Antibody edits against a Methylobacterium protein

The target was a protein of unassigned function from Methylobacterium, possibly just one domain of it. Its site combined a helical patch at R20 and E21, loops at C22 to G24, T42 to A46 and G78, and a strand surface including K25, L27, Y39, V41 and A47.

Target sequence: MAIANGACDRLVIGGTDRTRECSGKLLNTIYRNGRVGFYFVTDTGAALTFTGLGDKQVKPDPDTAVQPIDGVIFGYGGKTDRANAVGSCRFTNPYRKPGIVQCRADTSNGQFEASFRTDGNPPSVTNPR

The binder was an antibody Fv with a heavy chain (HC) and a light chain (LC), each numbered sequentially. Residues without a chain label belong to the target.

Starting design: VH: EVQLQQSGPELVQPGASVKISCKTSGYDFTKSYMHWVKQSHGKSLEWIGGIWADDGEASYKQSFKDKATLTVDKSSSTAYMELNSLTSEDSAVYYCATKSFEYWGQGTLVTVSA VL: DILLTQSPAILSVSPGERVSFSCRASQSIDIFFHWFQQRINGSPRLLIEYASGLMSGIPSRFSGSGSGTDFTLTINSVESEDIADYYCQQSFGRVRTFGSGTKLEIK

Here is the predicted structure of the unmutated complex.
């Protein structure tokens, strides 16, 4: 799991702007089944997570990657919902300043958007001991 | 650099009210959320509620909705909690904490005398 | 409200021993789980965010693990400065809740 610090500039959940609920943290993880997740965590509940198959990721140029997104996970107040999605996350090299992560996905439940800018520090990687 | 300075200890009579202040510095208060937490002697921490500094929108744990009132003063970067109708069960240390819980005030002791 | 059950209530260990703290949630909370330390007469201090994310300035002898319902804080080699109460917190629900705490004592 990687944790990046910075600023969440946009968070839209099902068409509703919830940008102020964003924390200054972005989590990136790889699930056992090869899927990846971009967690836009909030201070008032769960997270908005964009998920997709990691092997579908492409790099259109040396400093940019695009992760196709086929699912979103979102929740409030102890409830979690999932939706199939069409979208992508575009992100820059997290070891260069500033790191940018921008995600968009369309679902039957509305639009989901999130944008995060790193503080320029490398992500911290956490491992179990 | 980030600091949360709480008002001093309070000794109050049952039935009275008290207003605790939490003055902040070292970060942008107007884009933040302030938590309030109760700790009774020898007991665990209990979340009371929190407040958005930009518009004063507050949320409360159900058990505190009739006990606590949260407000902010953006011009002084200060959050407030008022506790009303005090009883001996309200005797505790009260903390303010930042949005991420990374920074906490020093605590304010409230003692409700018999 | 989501209940967090900490066990044991008291851990009494010798310096240099490995110690583990347990916290169990009443429902799955994914990784929205945090550990705090509180020394006598001190304010709570965030140690671990999101189950395993060690906060800046916290010694590397501290680590966290778990997801879902079962979470563990570990101190690899206990030092005398680690004498404190330790609390878990969940941030999954609308209402933040804390565990009842585990007191660490050094023999």
């Amino acid at each position: 799991m990687a944790i990046a610090n910075g600023a969440c500039d946009r968070l839209v959940i099902g068409g509703t702007d919830r940008t102020r609920e964003c924390s200054g943290k972005l989590l990136n993880t790889i699930y056992r089944n090869g899927r990846v997740g971009f967690y836009f965590v909030t201070d008032t509940g769960a997270a908005l997570t964009f998920t997709g198959l990691g092997d579908k990721q492409v790099k259109p140029d040396p400093d940019t990657a695009v992760q196709p997104i086929d699912g979103v996970i979102f929740g409030y107040g102890g409830k979690t919902d999932r939706a199939n999605a069409v979208g992508s996350c575009r992100f820059t090299n997290p070891y260069r300043k500033p790191g940018i992560v921008q995600c968009r996905a369309d679902t039957s439940n509305g639009q989901f958007e999130a944008s995060f800018r790193t503080d320029g520090n490398p992500p911290s990687v956490t491992n179990p001991r | 650099e980030v600091q949360l300075q709480q008002s001093g200890p309070e000794l109050v009579q049952p039935g009275a009210s008290v207003k605790i202040s939490c003055k902040t510095s070292g970060y942008d208060f107007t884009k933040s959320y302030m938590h309030w937490v109760k700790q009774s002697h020898g007991k665990s921490l209990e979340w009371i509620g929190g407040i958005w500094a930009d518009d004063g929108e507050a949320s409360y744990k159900q058990s505190f909705k009739d006990k606590a009132t949260l407000t902010v003063d953006k011009s002084s970067s200060t959050a407030y909690m008022e506790l009303n109708s005090l009883t001996s069960e309200d005797s505790a240390v009260y903390y303010c904490a930042t949005k991420s819980f990374e920074y906490w005030g020093q605590g304010t002791l409230v003692t409700v005398s018999a | 409200d989501i209940l967090l059950t900490q066990s044991p209530a008291i851990l009494s260990v010798s310096p240099g021993e490995r110690v583990s703290f347990s916290c169990r949630a009443s429902q799955s909370i994914d990784i929205f789980f945090h550990w705090f330390q509180q020394r006598i007469n001190g304010s709570p201090r965030l140690l671990i965010e999101y189950a395993s994310g060690l906060m800046s300035g916290i010694p590397s002898r501290f680590s966290g693990s778990g997801s879902g319902t079962d979470f563990t804080l570990t101190i690899n080699s206990v030092e005398s400065e680690d004498i404190a109460d330790y609390y878990c917190q969940q941030s999954f629900g609308r209402v933040r809740t804390f565990g009842s705490g585990t007191k660490l004592e050094i023999k």

At the outset, HC W52 and three acidic neighbours in CDR-H2 gathered around R20, while LC F32 and LC Y50 lay against the strands. All structures were models, and their effects on binding were computed rather than measured. Each round edited the working design, the best found up to then.

Round 1 made HC K99R in CDR-H3, and the model said it strengthened the interface. The lysine had hydrogen-bonded to the backbone of R20 and C22 and rested against D43. Arginine kept the D43 contact and added a salt bridge there, plausibly helped by its longer reach and broad charged tip. Elsewhere, LC D30 gained a hydrogen bond to Y39 and LC F92 reached T80, while LC E49 lost packing against K25. The edit was kept.

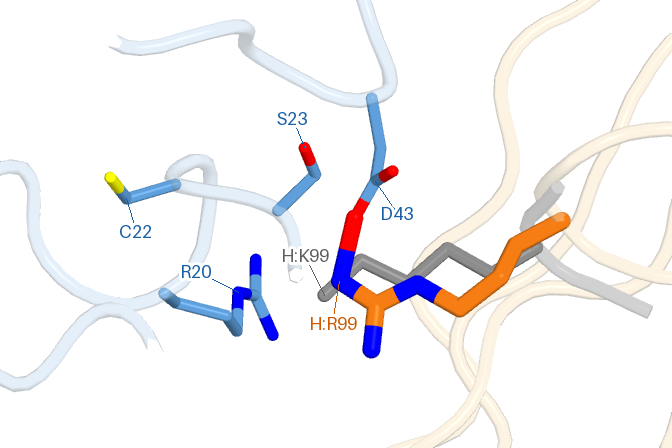
HC K99R is shown with target R20, C22, S23 and D43, with the old side chain gray, the new one orange and target residues blue. Only one of the repeated predictions is pictured each time, with dashes for its possible hydrogen bonds; the discussion ignores those that don't recur across predictions.

Round 2 combined HC D54S in CDR-H2 with LC G93E in CDR-L3. Under this pair, predicted binding was better. Serine gave up a salt bridge to R20, LC 93 only grazed G77 and G78 before and after, and LC F92 left T80. These contacts did not explain the gain, though they suggested that R20 did not need three acidic partners. Both edits were carried forward.

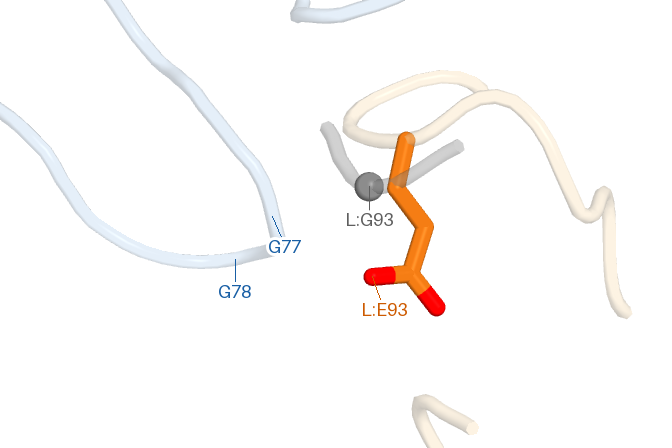
LC G93E is shown with target G77 and G78.

Round 3 paired HC Y33R in CDR-H1 with LC F92W in CDR-L3. In this variant, the modelled bond with the target was about as strong as in the working design. Arginine hydrogen-bonded to the D43 backbone, where tyrosine had made no steady contact. Tryptophan retained the backbone hydrogen bond and packing with A46 but traded G78 for T80. Meanwhile, HC R99 lost a hydrogen bond to the R20 backbone and LC Y50 left K25. Gains and losses may have cancelled, and neither edit was kept.

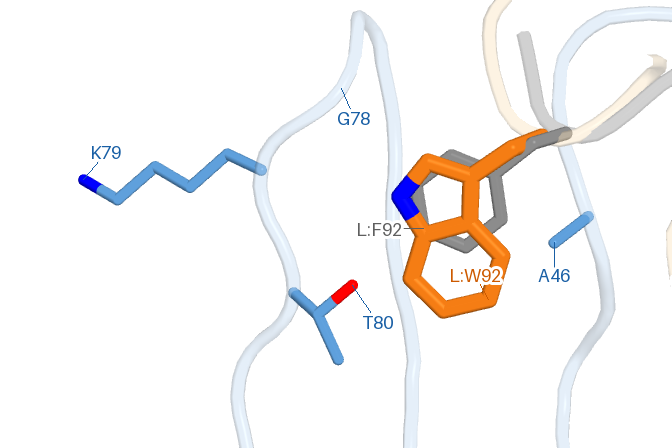
LC F92W is shown with target A46, G78, K79 and T80.

Round 4 tried LC F32L in CDR-L1, which the model said greatly weakened the interface. Phenylalanine had lain against Y39, A46 and A47, whereas the leucine variant could not be placed reliably on the target. A flat ring probably covered this patch better than a smaller, branched side chain. Phenylalanine stayed.

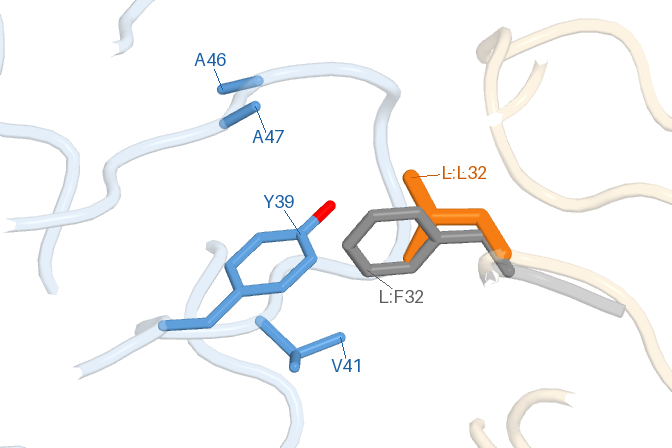
LC F32L is shown with target Y39, V41, A46 and A47.

Round 5 made LC F32M/S52H, the latter in CDR-L2. Under these edits, predicted binding was far worse. Of the ring's three partners, methionine held only A47, and histidine exchanged the serine's hydrogen bond to T126 for contact with M1. Neighbouring contacts also shifted. Either edit could have been responsible, although the result fitted a need for the ring at LC 32. Both were dropped.

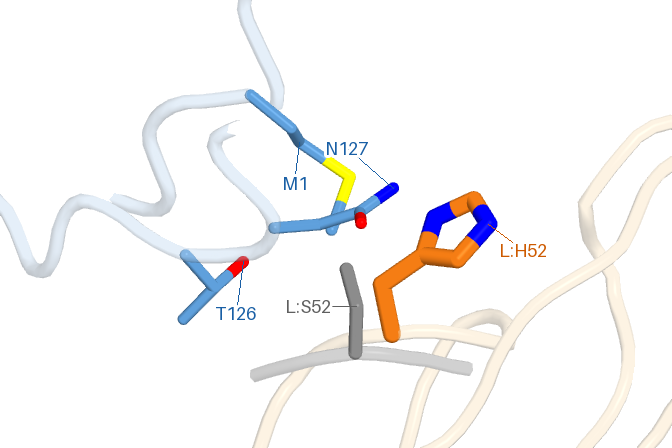
LC S52H is shown with target M1, T126 and N127.

Round 6 introduced LC G53L in CDR-L2. In this variant, the computed bond was far weaker than in the working design. Glycine had only brushed I3 and T126, and leucine left the model without a dependable binding arrangement. The loop may have lacked room for it, or needed a backbone shape that glycine adopts easily. Glycine was retained.

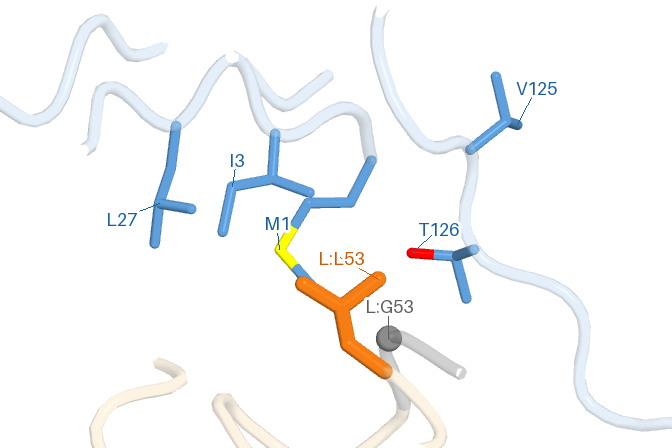
LC G53L is shown with target M1, I3, L27, V125 and T126.

Round 7 joined LC F32L with LC S91L in CDR-L3, and the model said the pair severely weakened the interface. The serine had scarcely met A46, and the variant again had no trustworthy placement. Since LC F32L alone had done the same, the round showed only that a second leucine did not make up for the ring. Neither was adopted.

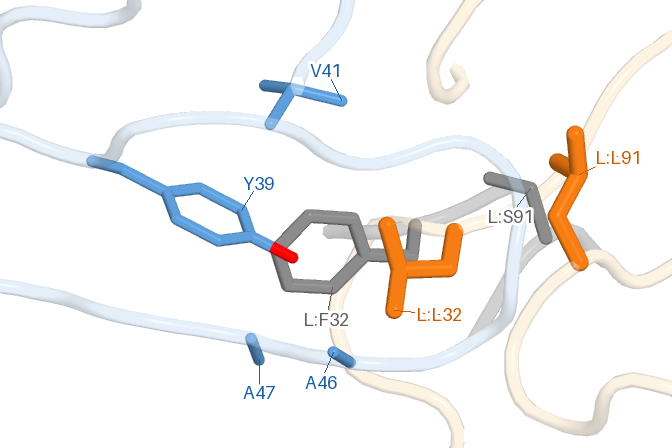
LC F32L/S91L is shown with target Y39, V41, A46 and A47.

Round 8 tested HC E57D in CDR-H2 with LC E93S. Under this combination, expected binding was worse. Aspartate preserved the salt bridge to R20, serine made only glancing contacts, as glutamate had, and LC F92 regained T80. The contacts offered no clear cause. Both glutamates remained.

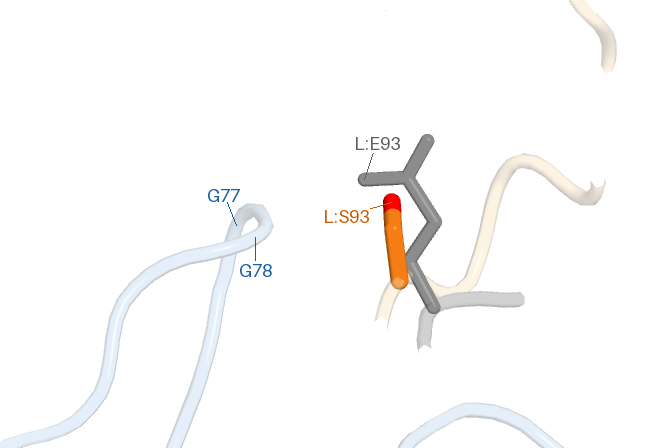
LC E93S is shown with target G77 and G78.

Round 9 made LC S91G/R94K, both in CDR-L3. In this variant, the predicted bond was weaker than in the working design. Glycine stayed marginal near A46, while lysine kept the arginine's packing on T44 and added a backbone hydrogen bond. HC Y33 also reached T44, and LC E49 packed against K25. The added contacts did not explain the decline, though glycine may have loosened the loop. The pair was discarded.

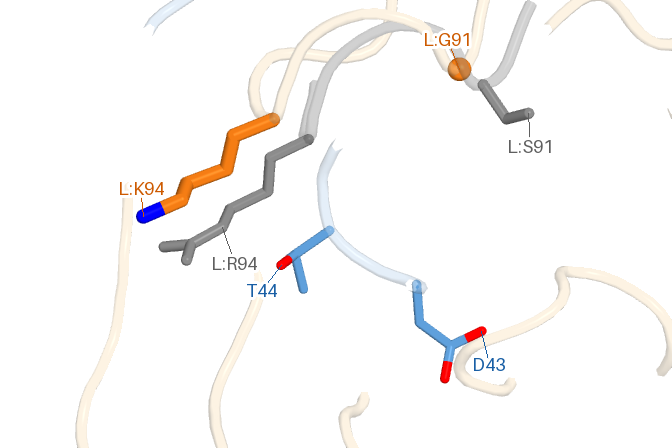
LC S91G/R94K is shown with target D43 and T44.

Round 10 combined HC E57Q with LC F92N, and the model said they weakened the interface sharply. Glutamine reduced the R20 salt bridge to a neutral hydrogen bond. Asparagine lost the phenylalanine's backbone hydrogen bond to A46 and its packing on A46 and G78, and HC R99 let go of the R20 backbone. Losing the charge, the ring or both could have accounted for the result. Neither edit was kept.

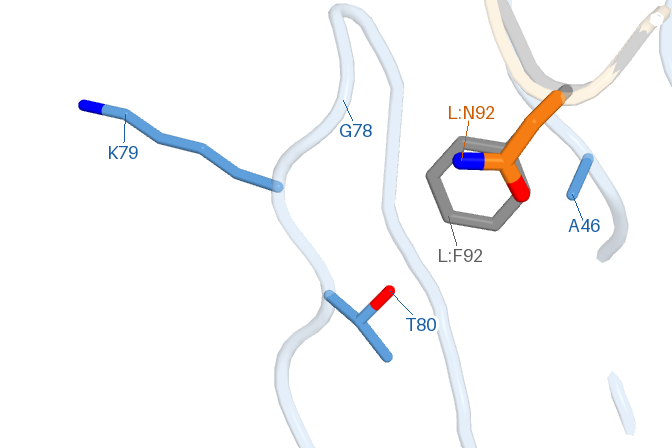
LC F92N is shown with target A46, G78, K79 and T80.

Round 11 made HC Y33R/S100N, the latter in CDR-H3. Under these edits, modelled binding was better. Unlike the tyrosine, arginine packed against D43 and hydrogen-bonded to its backbone. Serine had hardly reached K25, but the longer asparagine lay against it and hydrogen-bonded to the S23 backbone. Both edits apparently put idle positions to use on exposed backbone, although neither was tested alone. The pair entered the working design.

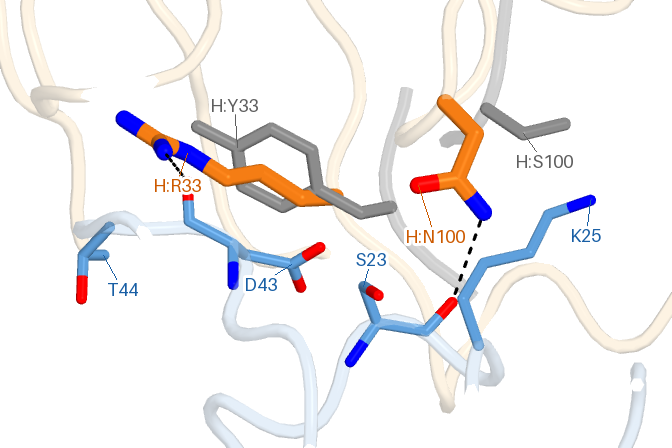
HC Y33R/S100N is shown with target S23, K25, D43 and T44.

Round 12 tried HC R99F. In this variant, the computed bond was much weaker than in the working design. By now the arginine was hydrogen-bonding to the backbone of C22 and S23. Phenylalanine matched its packing on S23 and D43 but had no side-chain donors to replace those bonds. HC N100 also lost both its contacts, and LC D30 lost Y39. Bulk alone seemed insufficient in this polar spot, and arginine stayed.

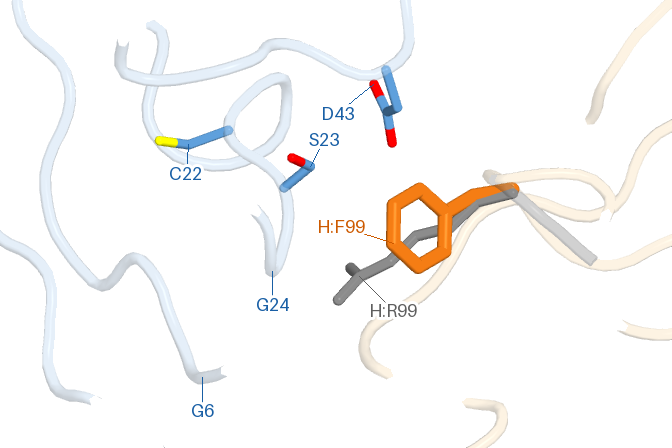
HC R99F is shown with target G6, C22, S23, G24 and D43.

Round 13 made LC F92H, which the model said left the interface about as strong. Histidine kept the backbone hydrogen bond to A46 and packed against G78 instead of A46. Together with the tryptophan and asparagine variants, this suggested that various rings could support that bond. The edit was not adopted.

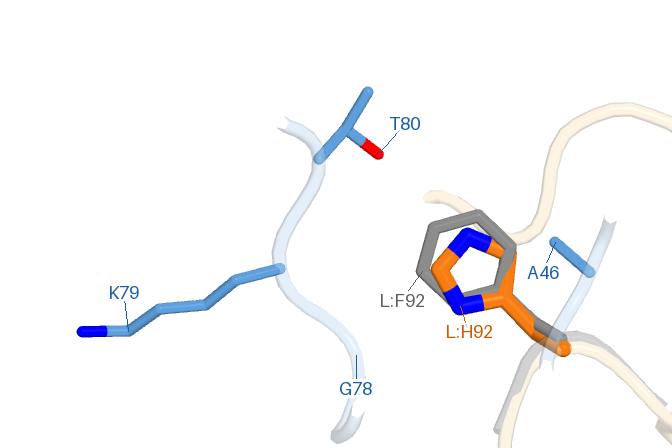
LC F92H is shown with target A46, G78, K79 and T80.

Round 14 tested LC Y50F in CDR-L2. Under this edit, predicted binding was essentially unaffected. Phenylalanine preserved the packing on K25, L27 and V41 and added I3, so the ring apparently mattered more than the hydroxyl on this largely nonpolar surface. Tyrosine remained.

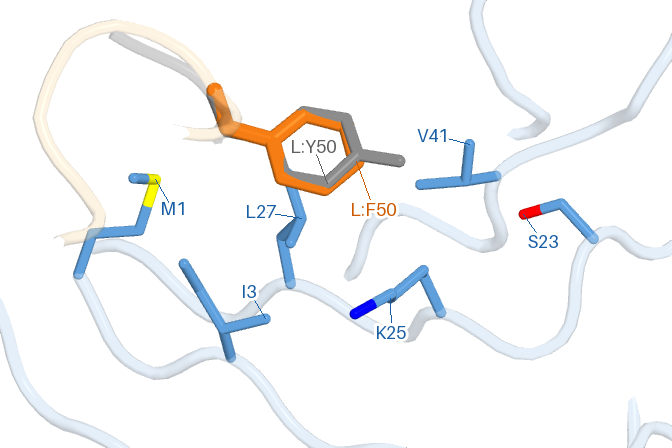
LC Y50F is shown with target M1, I3, S23, K25, L27 and V41.

Round 15 paired HC R33K with LC D30N in CDR-L1. In this variant, the expected bond was far weaker than in the working design. Lysine lost the arginine's hydrogen bond and packing at D43, and asparagine lost the aspartate's hydrogen bond to Y39. HC W52 left T44 and HC N100 lost both contacts, while LC S52 gained packing on T126. These conservative edits may have disturbed a linked polar network, but their effects could not be separated. Both were dropped.

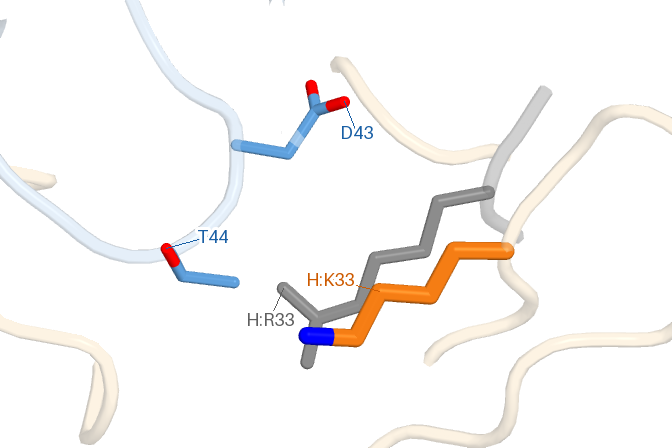
HC R33K is shown with target D43 and T44.

The best design overall came from round 11 and carried HC Y33R/D54S/K99R/S100N and LC G93E. It was predicted to bind far better than the start, with a confidently modelled interface.

Final design: VH: EVQLQQSGPELVQPGASVKISCKTSGYDFTKSRMHWVKQSHGKSLEWIGGIWASDGEASYKQSFKDKATLTVDKSSSTAYMELNSLTSEDSAVYYCATRNFEYWGQGTLVTVSA VL: DILLTQSPAILSVSPGERVSFSCRASQSIDIFFHWFQQRINGSPRLLIEYASGLMSGIPSRFSGSGSGTDFTLTINSVESEDIADYYCQQSFERVRTFGSGTKLEIK

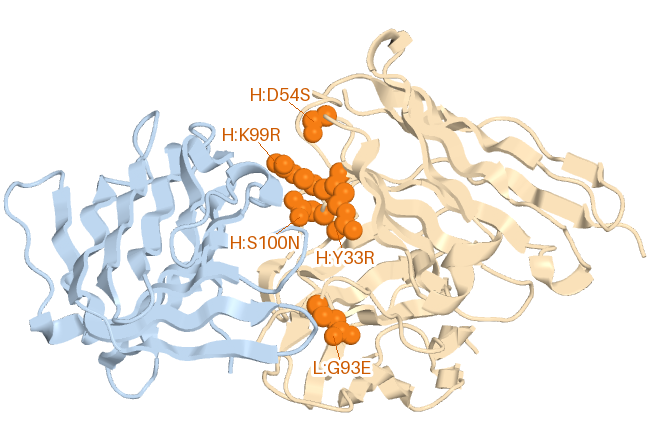
The whole final complex is shown with the target pale blue, the binder pale orange and side chains that differ from the start as orange spheres.

The predictions favored hydrogen-bond donors facing the backbone of C22, S23 and D43, supplied by arginines at HC 33, HC 99 and LC 96 and asparagine at HC 100. R20 was served by HC W52 and the acids HC D55 and HC E57, and K25 by LC E49. On the strands, the preferred side chains were phenylalanine at LC 32 and either tyrosine or phenylalanine at LC 50, with LC D30 bonding to Y39 and LC S52 to T126. In CDR-L3, LC R94 met T44, and a ring suited LC 92 beside A46.

The clearest things to avoid were leucine at LC 32 or LC 53 and phenylalanine at HC 99. Paired edits also argued, less directly, against removing the charges at HC 57 and LC 30 or exchanging the arginines at HC 33 and LC 94 for lysine.